# Fitting a two-helix minibinder to a fluke importin domain

A lone tryptophan sits at one end of this site, where a mostly helical surface gives way to an acidic loop. The target is an importin N-terminal domain-containing protein from Digenea, possibly just one domain of it, and the binder was a 68-residue minibinder.

Target sequence: MDATAESVASAFAVVLGQEQGDRRLAEQRLTALEVLDSYPIVLANLTTDEQVAVGIRQLAAITLKQYVYNHWSETECPNFKPPQPSDEKPTTEL

Starting binder: MSEKERRKIAKDFLEAAKALSIIYQQAVKNGKLSKELKKKLEELRNDVVKYYKEYKKLVKEEKKEESQ

This is the structural model for those sequences.
Amino acid sequence: MDATAESVASAFAVVLGQEQGDRRLAEQRLTALEVLDSYPIVLANLTTDEQVAVGIRQLAAITLKQYVYNHWSETECPNFKPPQPSDEKPTTEL
Amino acid sequence: MSEKERRKIAKDFLEAAKALSIIYQQAVKNGKLSKELKKKLEELRNDVVKYYKEYKKLVKEEKKEESQ
Repeated sequence: MDATAESVASAFAVVLGQEQGDRRLAEQRLTALEVLDSYPIVLANLTTDEQVAVGIRQLAAITLKQYVYNHWSETECPNFKPPQPSDEKPTTEL
Repeated sequence: MSEKERRKIAKDFLEAAKALSIIYQQAVKNGKLSKELKKKLEELRNDVVKYYKEYKKLVKEEKKEESQ
């Protein structure tokens, strides 16, 4: 697992309460990581990594879906309708 | 490279990422990851990686052309 993937997984673990840490700091780290070109690739890789706890893999899958929703561009994909928030059930927890 | 190709790759990336998320959530809901589901998840992950890299490459090339 590369360093970026470890950073995302660790931050997810803190957010989920599975590891000790400052949840607010973990969320700040995720915000910084979200700007990396590799971020959606890291999320995709986490979903299939059997060395990663199932809760973290599930959060990676949910986060990837939210990433797709948030980065929808009418210019890039004029016929692709972004998922509605109710379809994704964006979480208000955390 | 044409604008049509960039739009197609962007769509492919978004569809692959959506499919990966949906299929993974379905597998967790069922409580089992069969060999067939693991294989499909690996294929979708590879597609996400492939299409995203191609999309970013095309965006970079178009940005270069716009500066001309």

All structures here were computed, and each change in binding reflects how a structure predictor rated the variant's interface, with nothing measured. Each variant was built on the running best and compared with it.

## Variant 1

Glu15 to Lys left the modelled interaction essentially unchanged. Neither side chain at this position on the binder's first helix held steady contact with the target, which probably explains why reversing the charge mattered so little. The starting design stayed the running best.

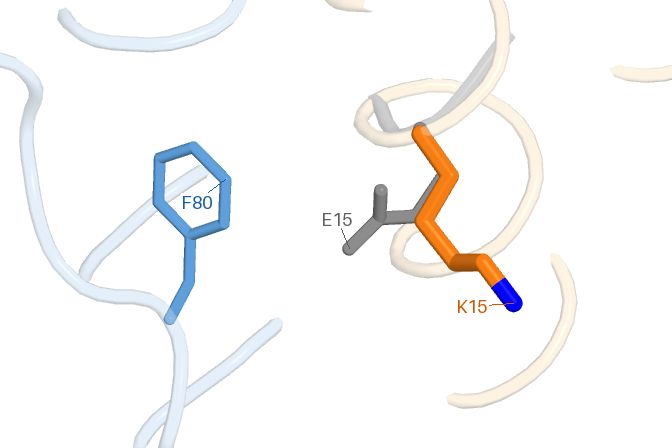
Glu15 to Lys beside target Phe80, with the old side chain gray, the new one orange and target residues blue. Dashes in these pictures mark polar contacts in a single prediction; only those that persist from model to model count as bonds in the text.

## Variant 2

Ala17 to Ile, Ile22 to Thr and Tyr52 to Met gave a much weaker modelled interaction, with no reliable pose. Binder Ala17 had rested against target Leu64, while binder Tyr52 had hydrogen-bonded to the backbone of target Asp37 and lain against Pro40 and Ile41. Crowding at 17 or losing the tyrosine could have hurt, but neither was isolated.

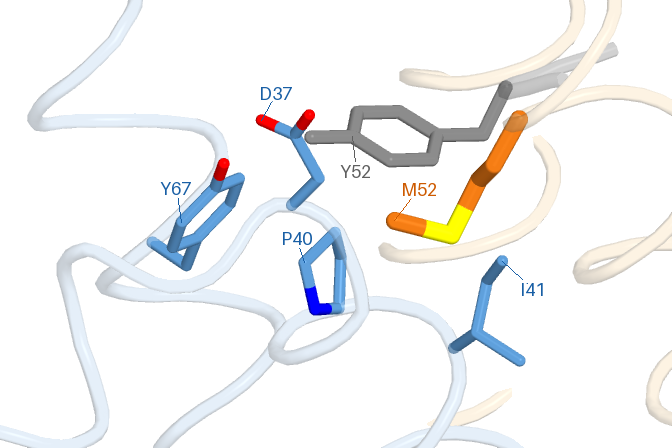
Tyr52 to Met, overlaid on the earlier pose, with target Asp37, Pro40 and Ile41.

## Variant 3

With Ser21 to Asp, Ile22 to Arg and Lys53 to Met, a weaker binder was expected. Again the placement was too uncertain to read new contacts. Binder Ser21 had hydrogen-bonded to the backbone of target Ala61, a snug spot that may not suit a larger, charged group.

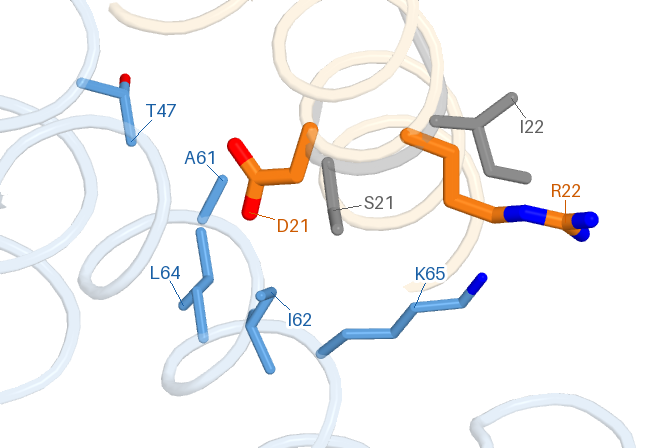
Ser21 to Asp and Ile22 to Arg, overlaid on the earlier pose, with target Ala61, Ile62 and Lys65.

## Variant 4

Tyr24 to Phe made the modelled interaction much stronger. The ring, on the binder's first helix, kept its contacts with target Thr47, Arg57 and Gln58 and lost the one with Ala61. Only a hydroxyl had been removed, so this pocket appeared to prefer a plain hydrophobic ring, perhaps because burying a polar group carries a cost. This became the running best.

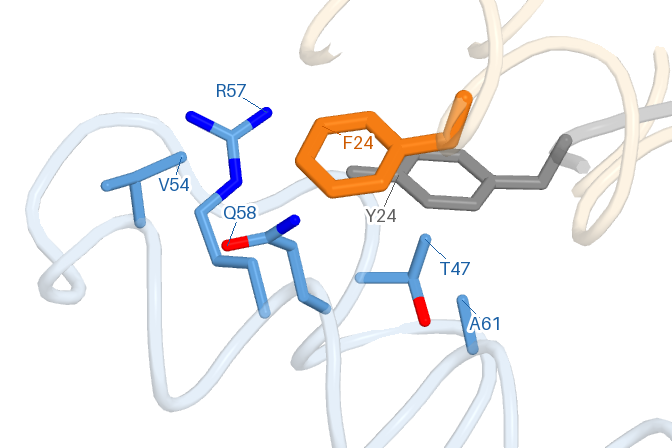
Tyr24 to Phe among target Thr47, Arg57, Gln58 and Ala61.

## Variant 5

Lys18 to Ile with Lys38 to Glu strengthened the modelled interaction. Binder Lys18 had lacked a steady partner, whereas isoleucine nestled against target Lys65, Val68 and Pro83. On the second helix, position 38 traded a salt bridge with target Glu50 for one with Arg57, though the like charge of Glu50 remained close. Either the added hydrophobic contact or the new pairing could have helped, and both mutations were carried forward.

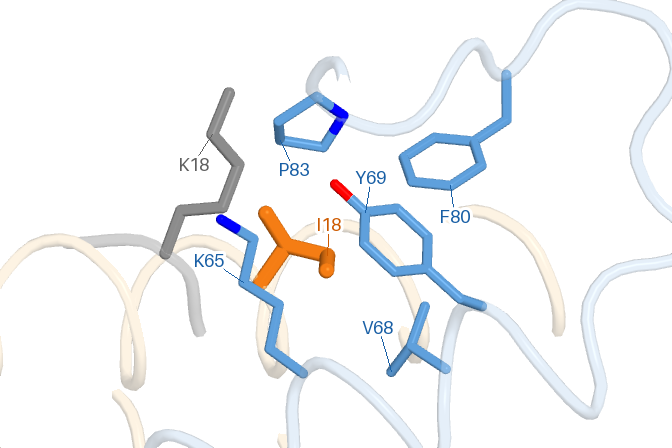
Lys18 to Ile with target Lys65, Val68 and Pro83.

## Variant 6

Arg7 to Gln, Phe24 to Ser and Tyr52 to Phe produced what was expected to be a far weaker binder. Ser24 only grazed the target pocket that the ring had filled. Binder Phe52 still met target Pro40 and Ile41 but had no hydroxyl to bond to Asp37, and Gln7 lost the hydrogen bond to target Thr75. The emptied pocket was a likely contributor.

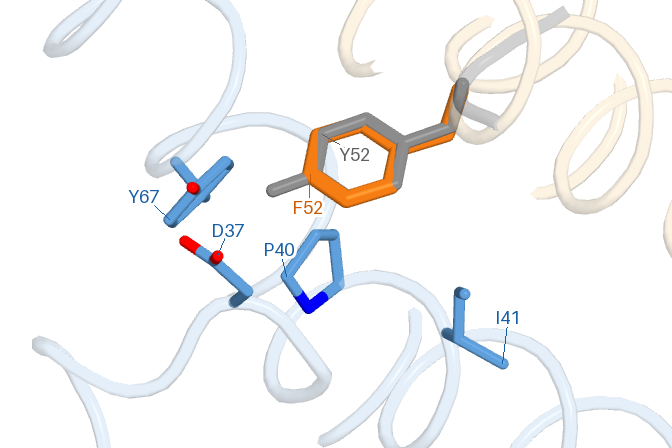
Tyr52 to Phe with target Asp37, Pro40 and Ile41.

## Variant 7

After Ala10 to Trp, Val48 to Phe and Tyr55 to Asn, the modelled interaction weakened sharply. Binder Trp10 reached target Trp72 and Glu76, and Phe48 reached Pro40, Ala44 and Leu64, but Asn55 lost touch with Glu76. Binder Ala17, Leu20 and Arg45 each lost a contact too, suggesting that the added bulk disturbed the neighbouring fit.

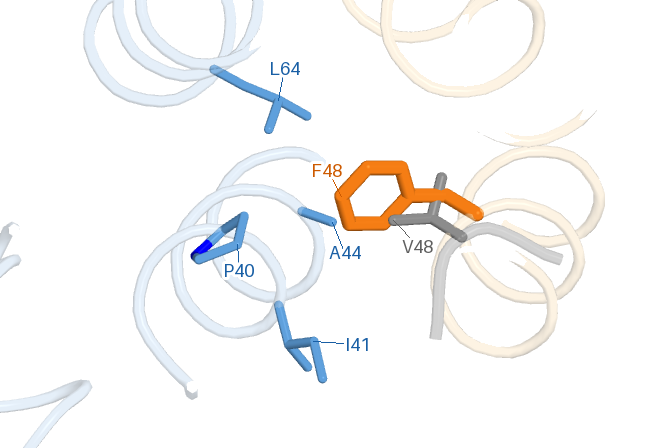
Val48 to Phe with target Pro40, Ala44 and Leu64.

## Variant 8

Ser21 to Gln alone was enough to make the modelled interaction much weaker. Glutamine touched target Ile62 and Lys65 as well as Ala61, but gave up serine's hydrogen bond to the Ala61 backbone. Together with the earlier aspartate, this suggested that a short hydroxyl side chain suited the spot better than extra reach.

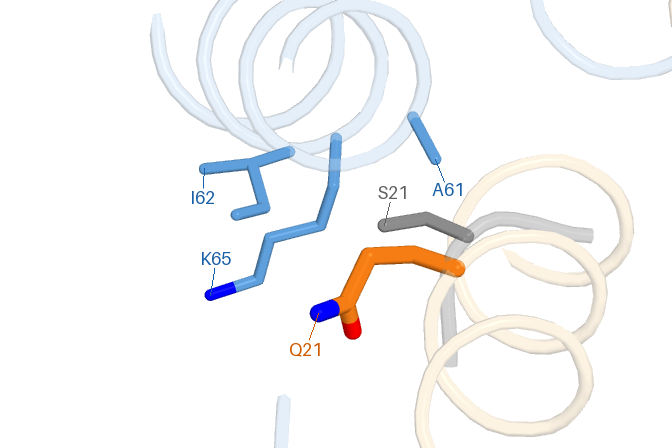
Ser21 to Gln with target Ala61, Ile62 and Lys65.

## Variant 9

Arg7 to Lys, Lys8 to Arg and Leu14 to Met made no real difference to predicted binding. Binder Met14 kept target Val68 and Phe80 and exchanged Cys77 for Trp72. Lys7 moved from target Thr75 and Glu76 to Cys77, and position 8 stayed out of contact. Each swap preserved charge or hydrophobicity, and none was adopted here.

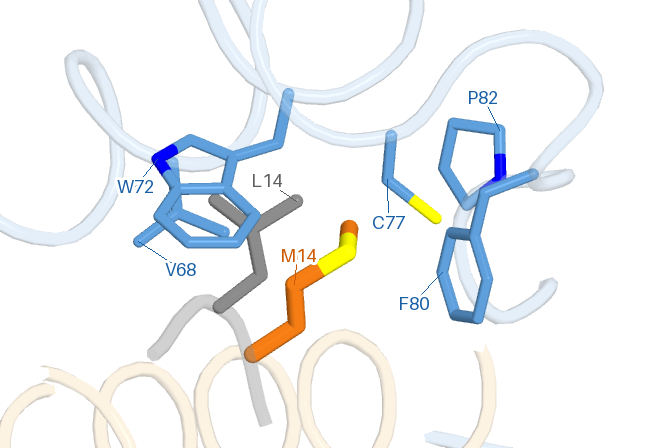
Leu14 to Met with target Val68, Trp72, Cys77 and Phe80.

## Variant 10

The combination of Phe13 to Ile, Glu15 to His and Phe24 to Tyr was expected to bind far more weakly. Binder position 13 shifted from target Pro40 to Val68, and His15 lost a contact with Phe80. Tyr24 gained a hydrogen bond to the backbone of target Thr47, yet neighbouring Leu20 came off target Ala44 and Thr48. The result agreed with variant 4's preference for phenylalanine, although the other mutations may have contributed.

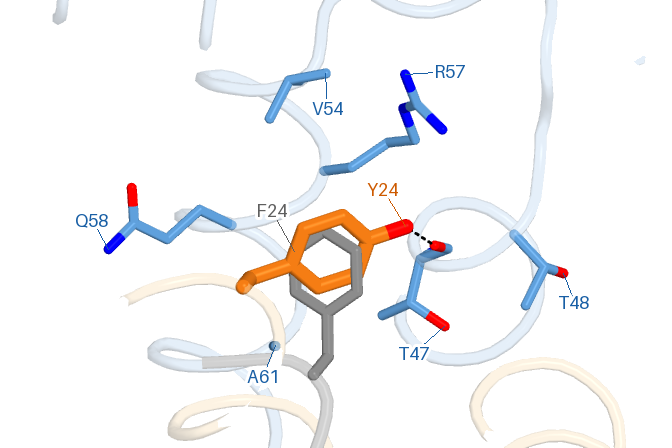
Phe24 to Tyr with target Thr47, Val54, Arg57 and Gln58.

## Variant 11

Arg7 to Asn left the modelled interaction about level. Arginine had hydrogen-bonded to the backbone of target Thr75, and asparagine bonded to that of Glu76 instead, while binder Arg6 lost its salt bridge with Glu76. This edge of the interface seemed tolerant, and the running best was unchanged.

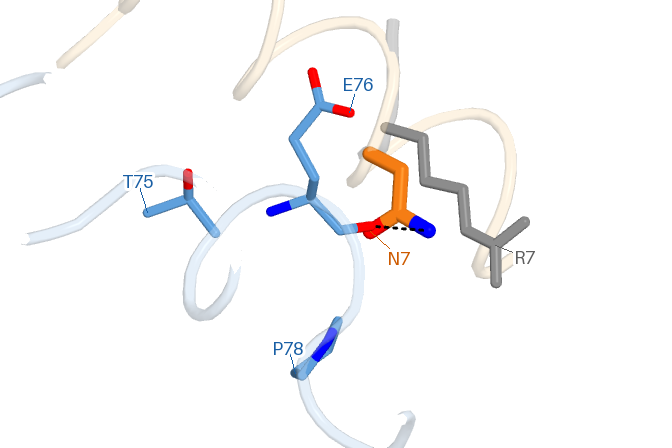
Arg7 to Asn with target Thr75, Glu76 and Pro78.

## Variant 12

Leu14 to Met, Ile22 to Asp and Val28 to Leu gave an expected stronger binder. Binder Met14 lay against target Val68, Trp72, Glu76 and Pro78. Ile22 had only brushed target Lys65, whereas aspartate formed a salt bridge with it, and the longer Leu28 turned glancing contacts with target Val54 and Gln58 into firm ones. Met14 had appeared in variant 9 without a gain, hinting that the other two mattered more, but none was tested alone. All three entered the running best.

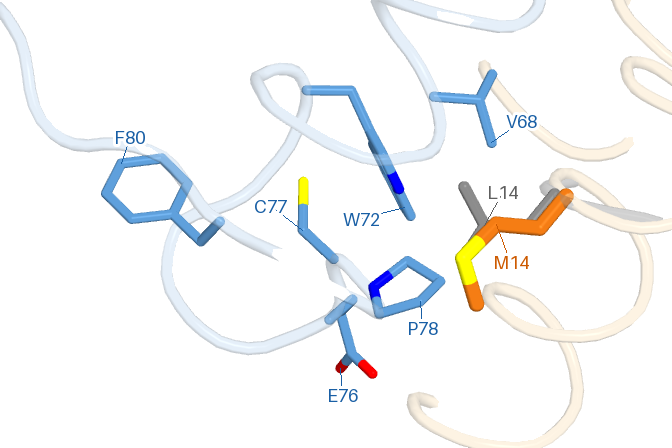
Leu14 to Met with target Val68, Trp72, Glu76 and Pro78.

## Variant 13

Ala10 to Gly, Leu41 to Ala and Glu43 to Asn weakened the modelled interaction greatly. Binder Ala10 had sat against target Trp72 and Glu76, while glycine scarcely reached Trp72. Position 41 was marginal to the interface and 43 was outside it. Glycine's poor helix propensity, or lost support from Leu41 within the binder, may have added to the drop.

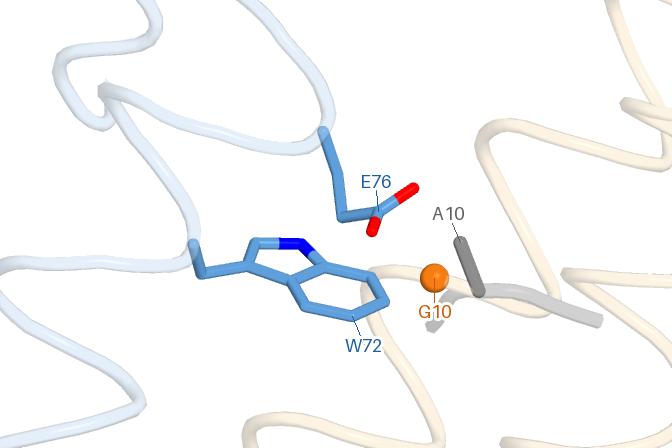
Ala10 to Gly with target Trp72 and Glu76.

## Variant 14

Ala10 to Gly and Leu41 to Ala, now with Glu42 to Thr, also gave a far weaker predicted binder. Gly10 had no steady target contact, and position 42 only skimmed target Thr48 before and after. The repeat pointed to the two shared mutations without separating them.

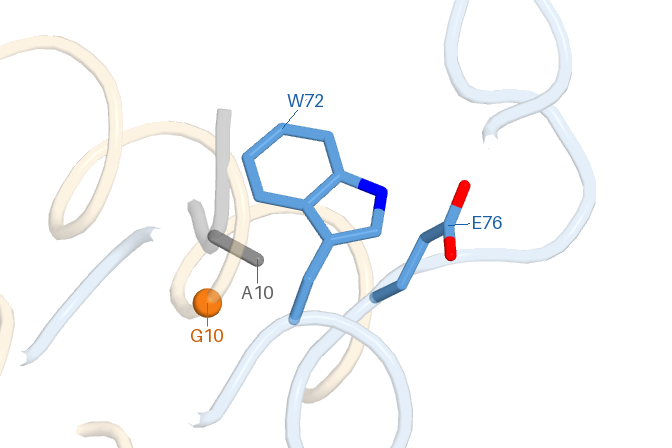
Ala10 to Gly in this variant, with target Trp72 and Glu76.

## Variant 15

With Phe13 to Tyr, Glu38 to Asn and Val48 to Tyr, the modelled interaction became much weaker. Binder Tyr13 kept target Val68 and Trp72, while Asn38 hydrogen-bonded to Glu50 but forfeited the Arg57 salt bridge. Tyr48 reached target Pro40, Ala44 and Leu64, as phenylalanine had, again raising the possibility that a ring there was too bulky.

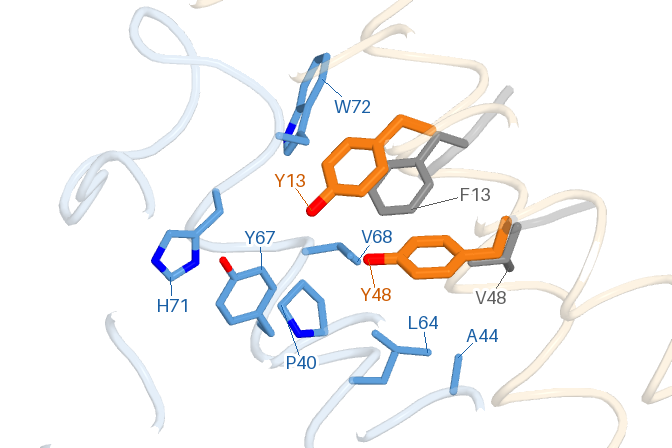
Phe13 to Tyr and Val48 to Tyr with target Pro40, Ala44, Leu64, Val68 and Trp72.

## Variant 16

Ala10 to Phe, Leu33 to Lys and Glu38 to Asn led to an expected weaker binder. Binder Phe10 met target His71, Glu76 and Cys77 but not Trp72. Lys33, in the binder's loop, lost a faint contact with target Arg57, and Asn38 again lacked the salt bridge to it. Either the displaced packing or the missing charge pair could have been responsible.

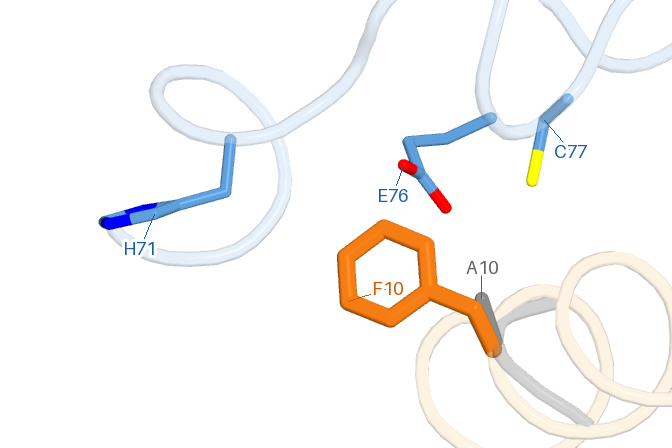
Ala10 to Phe, with the old binder overlaid on the new pose, beside target His71, Glu76 and Cys77.

## Variant 17

Met14 to Glu with Phe24 to Pro left the modelled interaction far weaker. Binder Glu14 hydrogen-bonded to target Trp72 but brought a charge against Val68 and lost Glu76 and Pro78. Pro24 retained only target Thr47, and proline tends to disrupt a helix. Both were plausible causes.

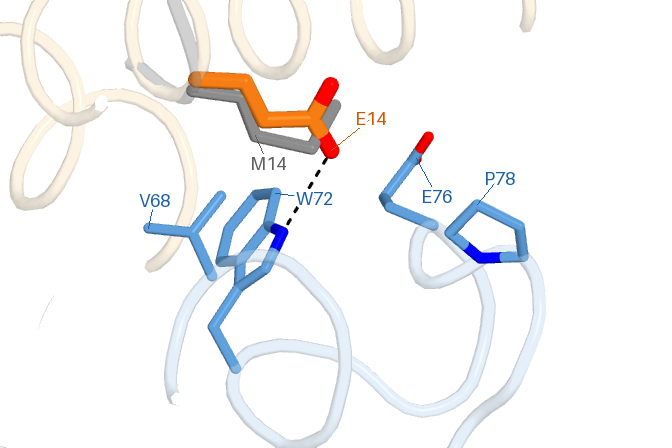
Met14 to Glu with target Val68, Trp72, Glu76 and Pro78.

## What this target wants

Variant 12 was the best design overall, carrying Met14, Ile18, Asp22, Phe24, Leu28 and Glu38. It had a confidently modelled interface and was expected to be a much stronger binder than the start.

Final binder: MSEKERRKIAKDFMEAAIALSDIFQQALKNGKLSKELEKKLEELRNDVVKYYKEYKKLVKEEKKEESQ

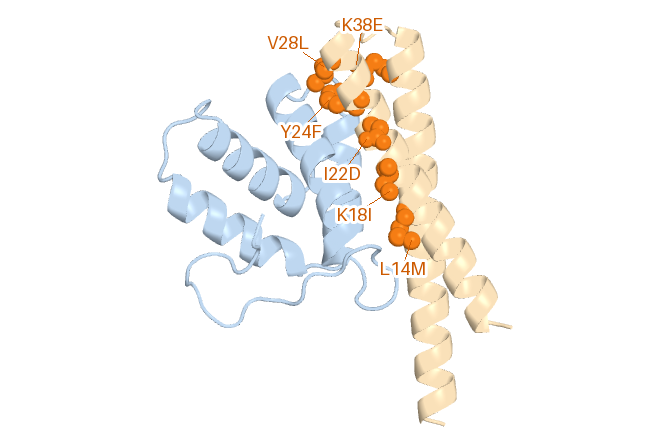
The final complex, with the target pale blue, the binder pale orange and side chains that differ from the start as orange spheres.

The clearest preferences in the predictions were at two binder positions, both tested singly: phenylalanine at 24, against target Thr47, Arg57 and Gln58, and a small serine at 21, bonded to the Ala61 backbone.

On the less direct evidence of combined mutations, the predictions favored hydrophobic binder residues at 13, 14 and 18 around target Val68 and Trp72, alanine at 10, and leucine at 28 against Val54. Acidic residues at binder 22 and 38 paired with target Lys65 and Arg57, and binder Tyr52 supplied both a ring and a hydrogen bond at the target's Asp37 end. Binder position 7 was tolerant.

The predictions argued against tyrosine, serine or proline at binder 24 and larger side chains at 21. More tentatively, they disfavored glycine at 10, rings at 10 or 48, alanine at 41 and a charge at 14.